# A nanobody against a helical face of Photobacterium aminopeptidase

A phenylalanine projected from a helix at this site on the aminopeptidase from Photobacterium, with an aspartate toward one end of the helix and a lysine toward the other. All structures and binding effects described here were predicted by computation, and none was measured at the bench.

Target sequence: MTAASETHFGVRELDNEQGCLHLQTPDFDYDSFADVAQALVTVLGASVVEKEANADLHIWLIDFEGCRMMLKGEHYSAAMWLELLSRDDSDTLAFLASWLNKLTQ

Starting nanobody sequence: EVQLVESGGGVVQPGGSLRLSCAASGFTFDDYEFSWVRQAPGKGPEWVSWINDRGNKTFYADSVKGRFTISRDNSKNTLYLQMNSLRPEDTALYYCATDNSDKGREESSSQGTLVTVSS

Predicted complex (target, then binder):
Amino acid sequence: MTAASETHFGVRELDNEQGCLHLQTPDFDYDSFADVAQALVTVLGASVVEKEANADLHIWLIDFEGCRMMLKGEHYSAAMWLELLSRDDSDTLAFLASWLNKLTQ
Amino acid sequence: EVQLVESGGGVVQPGGSLRLSCAASGFTFDDYEFSWVRQAPGKGPEWVSWINDRGNKTFYADSVKGRFTISRDNSKNTLYLQMNSLRPEDTALYYCATDNSDKGREESSSQGTLVTVSS
């Protein structure tokens, strides 16, 4: 998937030490998380492997170019972030941050 | 001052090859990740490829996988895009750009070099 984003996604912070990419996204709540997250996955050209939710968090396992990572959302703060499963994939997170920075122009 | 100057564009038949170069000056080349971006006539920019600062990790748009190869030579401050098996839909203005995964780095892009693939 290689389409220009119509939804406003951006980078809030790339935390290399924790392996997290904190995102700027449209507001969401517990019920609307899925719409925002799917739009993000489409923008990244990734696919969804698994979806989970509990009272506090949505957690989607996604796959980007063979790199699996978690897409997490906390509805109270409307915080959304990507979290690496393996530190061997830190360059993938850097790429995604750079990609999103160019799309938010 | 950060500057990027590209070269290597031209007219080529379908199935042909071209190699683009992007020469950098005014910054520490080794600290930057880079992308190639293209813009076809009447269309918006399309990201093509990315390479990390060490040159050992790359990503490609699906439309070019297996045909294009990004590389860099840090001793020459130069970024490359090898384009093989070119198709008419690859016709575009190609430019290189710094990628900024770290907010403290300067951003720059080149002016672009035209690649035309036609019979």

Numbering is sequential along each chain and follows no antibody scheme. At the start, binder Trp47, Trp50 and Phe59 gathered around that phenylalanine, target Phe95. On one side, binder Asn52, Arg54 and Lys57 met target Asp91; on the other, binder Asp99 paired with target Lys102. Each mutant was made from, and compared with, the best design so far, called the template.

## The aromatic center and target Lys102

The first mutant combined binder Phe59 to Leu, just after CDR2, with Ser101 to Arg, in CDR3, and was expected to reduce affinity. Phe59 had rested against target Phe64, Glu65, Thr92 and Phe95, while Ser101 had met target Ala94 and made a backbone hydrogen bond to Ser98. No reliable binding arrangement emerged. Leucine may have covered this patch less well than a flat ring, but the bulky arginine could also have been responsible.

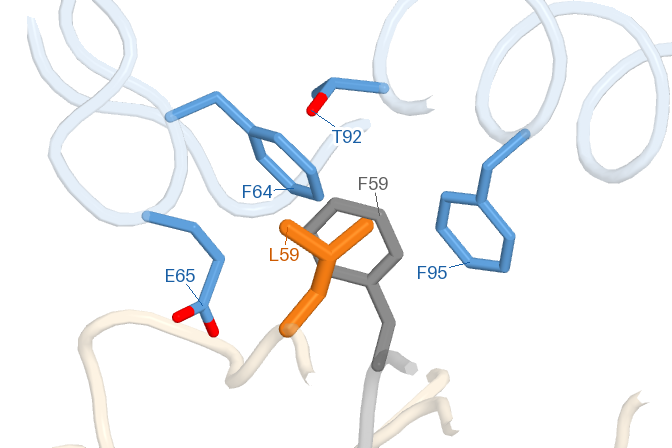
Binder Phe59 to Leu, with the old side chain gray, the new one orange, and target Phe64, Glu65, Thr92 and Phe95 blue. Throughout, dashed lines are the polar contacts of just the one model drawn; the text counts only contacts that most of the models share.

Binder Asp99 to Arg, early in CDR3, was predicted to diminish binding. The aspartate had lain against target Ser98 and formed a salt bridge with Lys102, whereas the mutant could not be placed with confidence. Reversing the charge probably turned that attraction into repulsion.

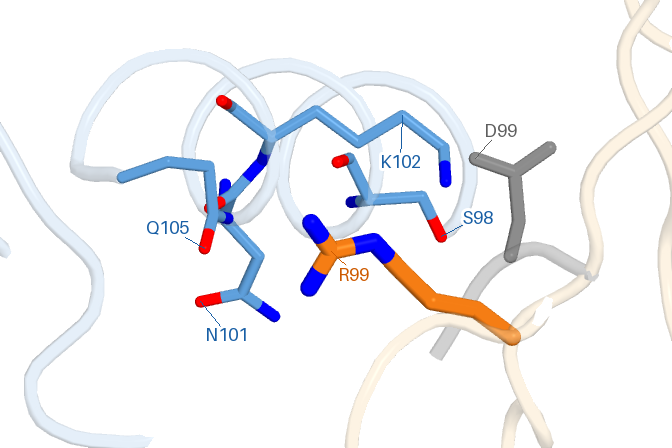
Binder Asp99 to Arg, overlaid on the template's pose, with target Ser98, Asn101, Lys102 and Gln105.

For binder Phe59 to Gly with Ser101 to Leu, the predicted effect was negative. Glycine removed the ring that had spanned target Phe64 and Phe95, and leucine added bulk where serine had fitted beside target Ala94. Either could explain why the complex became uncertain.

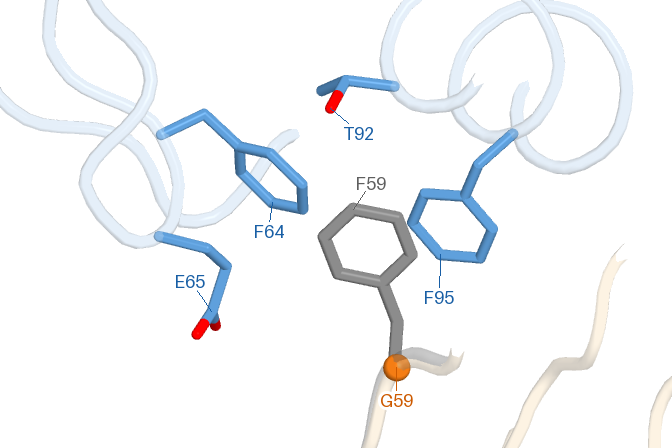
Binder Phe59 to Gly, overlaid on the template's pose, with target Phe64, Glu65, Thr92 and Phe95.

Pairing binder Ser35 to Asp, just after CDR1, with Asp99 to Lys was computed to be unfavorable. Ser35 had only grazed target Lys102, the salt-bridge partner of binder Asp99, and the mutant had no dependable pose. The new lysine may have repelled target Lys102, and an acid at binder position 35 did not rescue the pair.

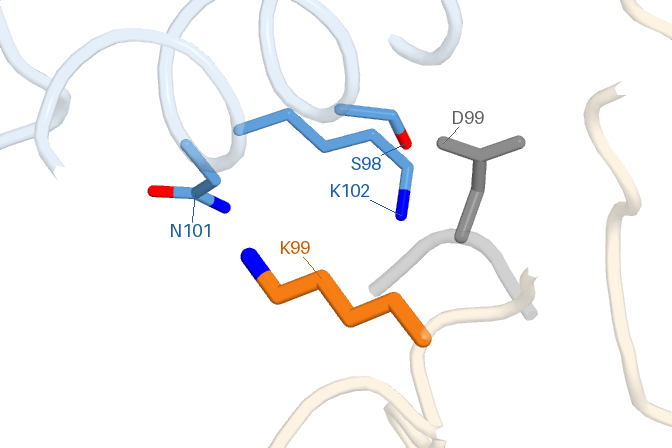
Binder Asp99 to Lys, overlaid on the template's pose, with target Ser98, Asn101 and Lys102.

## The charged ends of the helix

In CDR2, binder Asn52 to Gly was predicted to be damaging. The asparagine had both leaned on target Asp91 and hydrogen-bonded to it; without it, the nanobody's placement was unclear. An amide is a natural hydrogen-bond donor for a carboxylate, so this small side chain probably helped anchor the loop.

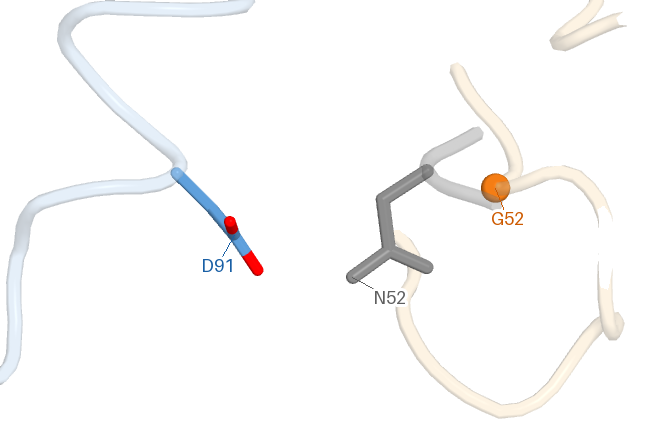
Binder Asn52 to Gly beside target Asp91.

Binder Ser35 to Arg together with Asp99 to Leu was expected to reduce affinity. Both original residues had faced target Lys102, and the new contacts could not be assigned reliably. Leucine could not keep the salt bridge, and arginine brought positive charge toward the lysine, so both were plausible causes.

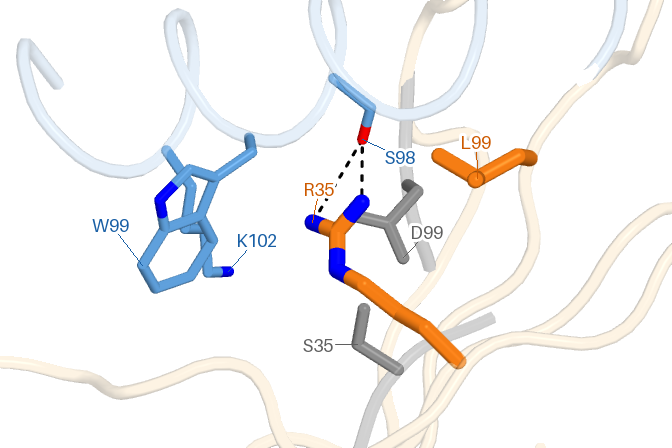
Binder Ser35 to Arg and Asp99 to Leu, with target Ser98, Trp99 and Lys102.

Changing binder Lys57 to Tyr, in CDR2, had a negative predicted effect. The lysine had lain along target Asp91, and the tyrosine mutant yielded no trustworthy complex. A flexible, positive side chain may have suited this acidic spot better than a neutral ring.

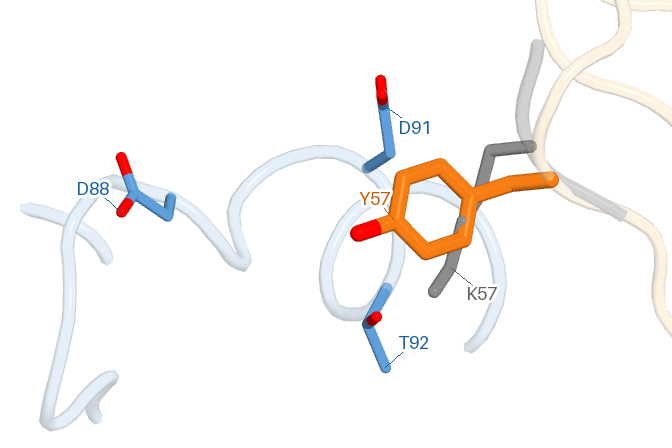
Binder Lys57 to Tyr, with target Asp88, Asp91 and Thr92.

Binder Glu33 to His, in CDR1, combined with Arg54 to Lys, in CDR2, was predicted to boost binding, and this mutant became the template. Glu33 had made no steady contact, whereas His33 brushed target Asp91 and Ala94. Lys54 gave up arginine's salt bridge with target Asp91 and found no lasting partner. The nanobody also shifted, and its Asn100 lost a backbone hydrogen bond to target Asn101. Removing a negative charge near target Asp91 may have outweighed these losses, although neither substitution was tested alone.

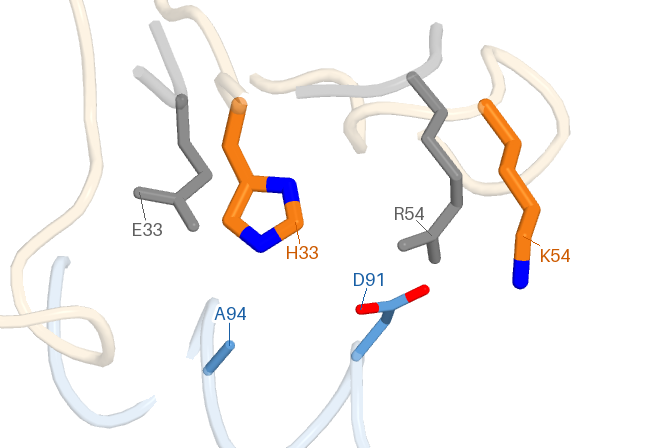
Binder Glu33 to His and Arg54 to Lys, with target Asp91 and Ala94.

The mutant carrying binder Asn52 to His and Asp99 to Gln was computed to be strongly unfavorable. In the template, Asn52 still hydrogen-bonded to target Asp91, while Asp99 now hydrogen-bonded to target Ser98 besides pairing with Lys102. No convincing pose remained. A larger ring at one position and a lost charge at the other may have loosened the hold on both ends of the helix at once.

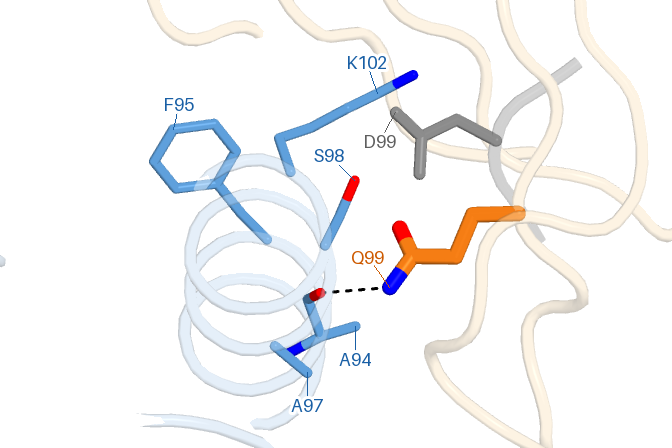
Binder Asp99 to Gln, with target Ala94, Phe95, Ala97, Ser98 and Lys102.

Binder Lys57 to Asn was predicted to diminish binding. In the shifted template, the lysine only skimmed target Asp91 and Thr92. Asparagine settled more closely against Asp91, but binder Phe59 lost its contact with target Glu65. Like tyrosine, asparagine removed a positive charge, which suggested that charge mattered more here than close packing.

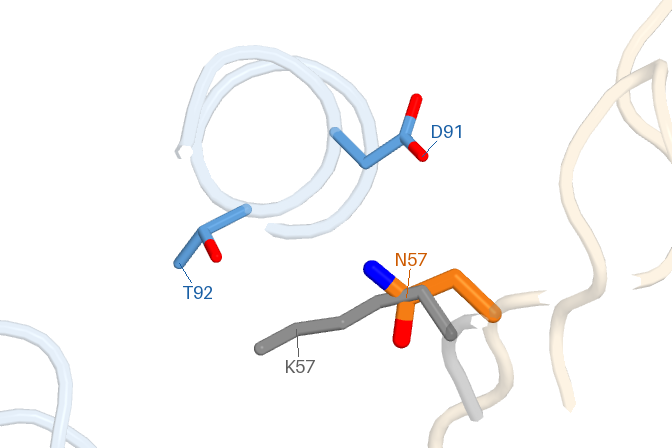
Binder Lys57 to Asn, with target Asp91 and Thr92.

## Along the middle of the helix

In CDR3, binder Ser101 to Ala was predicted to be tolerated, with no clear change, so the template was kept. Serine's light contacts with target Ala97, Ser98 and Asn101 gave way to equally light ones with Leu14, Ala94 and Ala97, and binder Lys57 closed on target Asp91. The serine hydroxyl apparently contributed little.

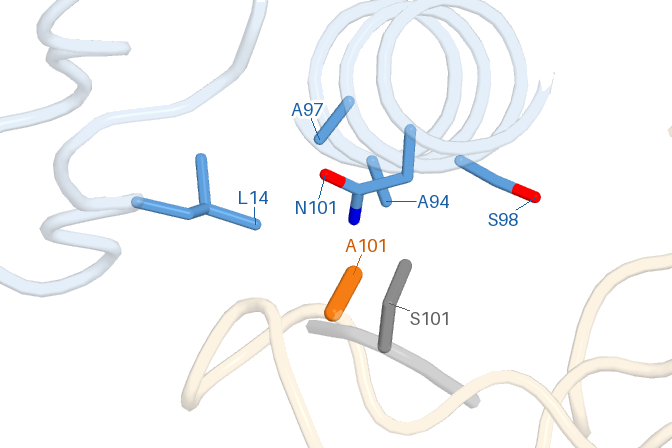
Binder Ser101 to Ala, with target Leu14, Ala94, Ala97, Ser98 and Asn101.

For binder Phe59 to Tyr with Asp99 to Gly, the predicted effect was strongly negative. Tyrosine added a hydroxyl to the ring nestled against target Phe64 and Phe95, while glycine removed the carboxylate that had engaged target Ser98 and Lys102. The resulting complex was too uncertain to interpret. Because losing Asp99 could have accounted for much of the damage, tyrosine's own effect remained unknown.

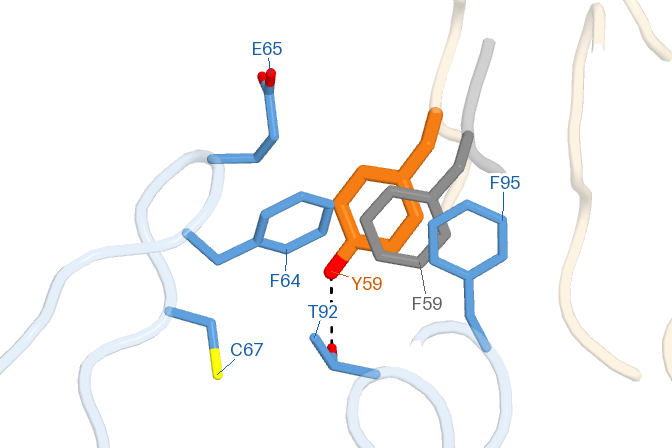
Binder Phe59 to Tyr, with target Phe64, Glu65, Cys67, Thr92 and Phe95.

## CDR3 and the target's N-terminal segment

Binder Lys103 to Thr was expected to enhance affinity and was carried into the template. The lysine, hydrogen-bonded to the backbone of target Arg12 in the starting design, no longer had a steady partner. Threonine lightly met target Leu14, Ala97 and Asn101. Elsewhere, binder Val37 came against target Lys102, binder Lys57 against target Asp91, and binder Ser101 gained a backbone hydrogen bond to target Asn16. A shorter, neutral side chain may have let the whole nanobody sit more snugly.

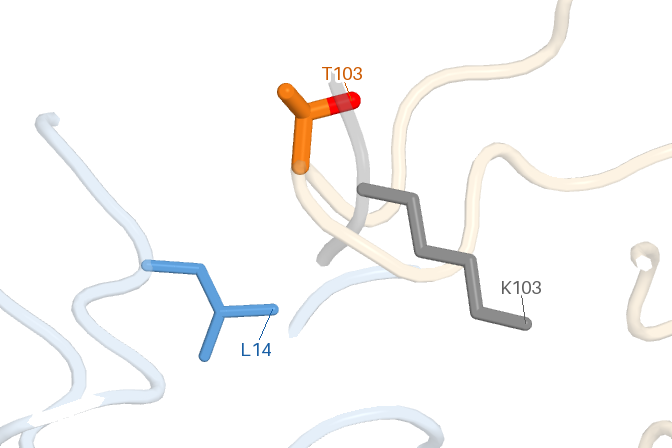
Binder Lys103 to Thr near target Leu14, with the previous binder overlaid on the new pose.

Binder Ser101 to Pro was predicted to be advantageous and joined the template. Proline kept the backbone hydrogen bond to target Asn16, so the contacts did not explain the gain. Its ring restricts backbone rotation and may have held CDR3 in a shape suited to the target.

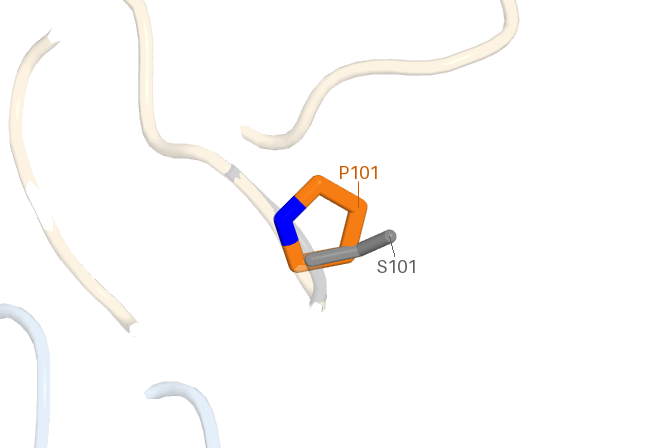
Binder Ser101 to Pro, with no target residue near enough to be drawn.

Further along CDR3, binder Arg105 to Leu was computed to be neutral and was not retained. Arginine had glanced off target Val11 and Asn101, while leucine sat more firmly against Asn101. A hydrophobic side chain probably had little to gain from this polar partner.

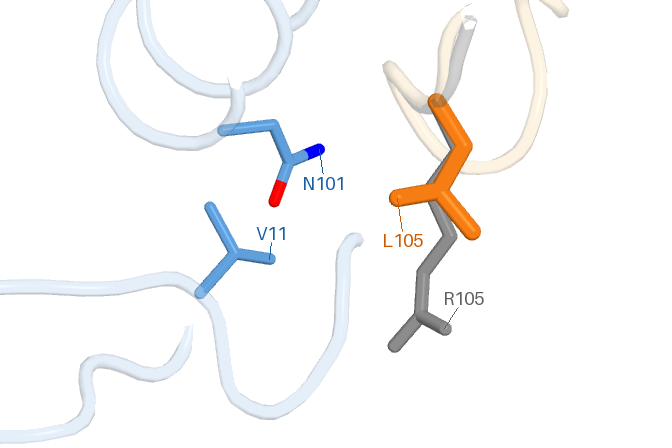
Binder Arg105 to Leu, with target Val11 and Asn101.

## Around the rim of the interface

Binder Asp53 to Thr, in CDR2, was expected to leave affinity about the same, and the template stood. Neither residue made a lasting contact with the target, which probably explained why this neighbor of binder Asn52 could change so quietly.

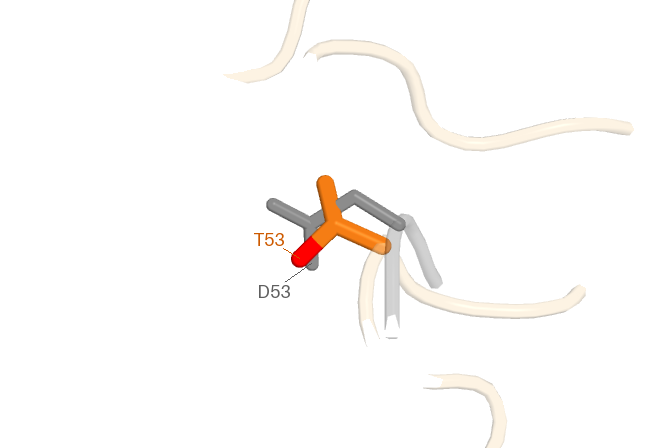
Binder Asp53 to Thr, with no target residue within drawing range.

The predicted effect of binder Arg105 to Asn was negligible, so arginine stayed. Asparagine replaced faint contacts with target Val11 and Asn101 with a hydrogen bond to Asn101. Such a bond may merely have replaced one to water, and neither this nor leucine's packing had made a clear difference.

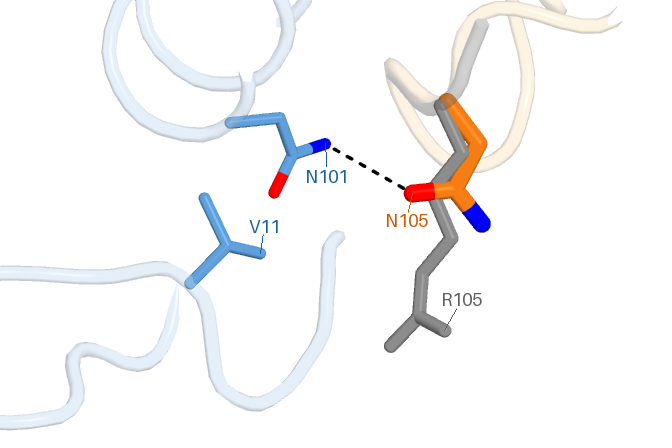
Binder Arg105 to Asn, with target Val11 and Asn101.

Binder Ser35 to Gln was predicted to be tolerated without benefit and was not adopted. Serine had scarcely reached target Ser98 and Lys102, whereas glutamine hydrogen-bonded to Lys102, and binder Thr103 gained a backbone hydrogen bond to target Asn101. However, target Lys102 lost its packing with binder Val37 and its salt bridge with binder Asp99. The lysine seemed to have exchanged partners, with gains and losses roughly cancelling.

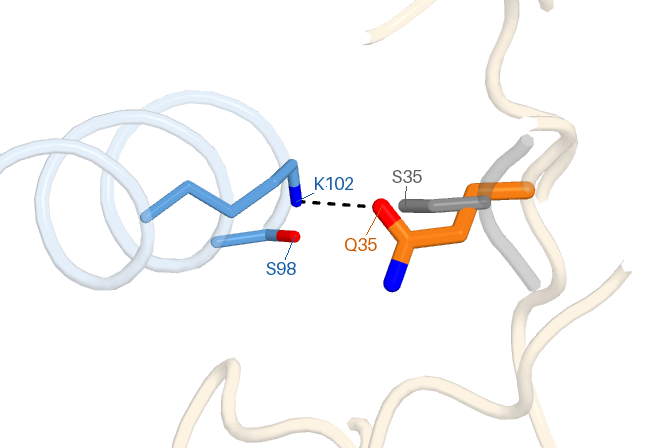
Binder Ser35 to Gln, with target Ser98 and Lys102.

## The whole interface

The best design overall carried Glu33 to His, Arg54 to Lys, Ser101 to Pro and Lys103 to Thr. Together, these substitutions were expected to enhance affinity greatly over the start, and the interface was modelled with confidence.

Final nanobody sequence: EVQLVESGGGVVQPGGSLRLSCAASGFTFDDYHFSWVRQAPGKGPEWVSWINDKGNKTFYADSVKGRFTISRDNSKNTLYLQMNSLRPEDTALYYCATDNPDTGREESSSQGTLVTVSS

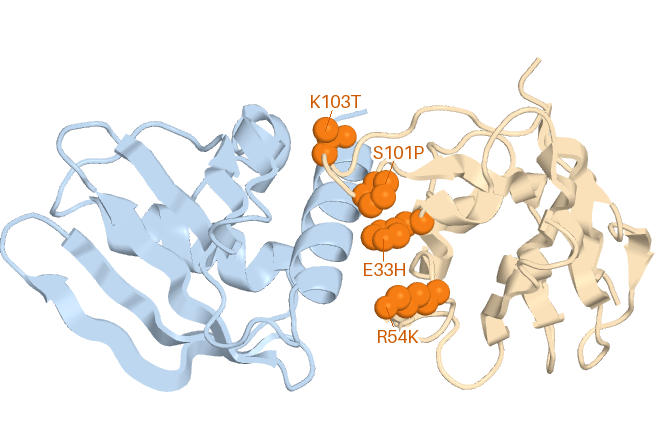
The final complex, with the target pale blue, the binder pale orange, and side chains that differ from the start as orange spheres.

The predictions favored a binder that surrounded target Phe95 with aromatic residues, here Trp47, Trp50 and Phe59, although the tryptophans were never varied and Phe59 never alone. At target Asp91, they favored an amide at binder position 52 and a positive side chain at 57, with His33 and Lys54 preferred as a pair. At target Ser98 and Lys102, they favored an acid at binder position 99. Further along CDR3, they preferred a rigid proline at 101 and a compact, neutral threonine at 103, with backbone hydrogen bonds linking binder Pro101 to target Asn16 and binder Gly104 to target Asn101.

Binder positions 53 and 105 appeared permissive, and position 35 accepted glutamine. The predictions argued against placing positive charge opposite target Lys102, removing the amide or the lysine beside target Asp91, and, more tentatively, replacing the ring of binder Phe59.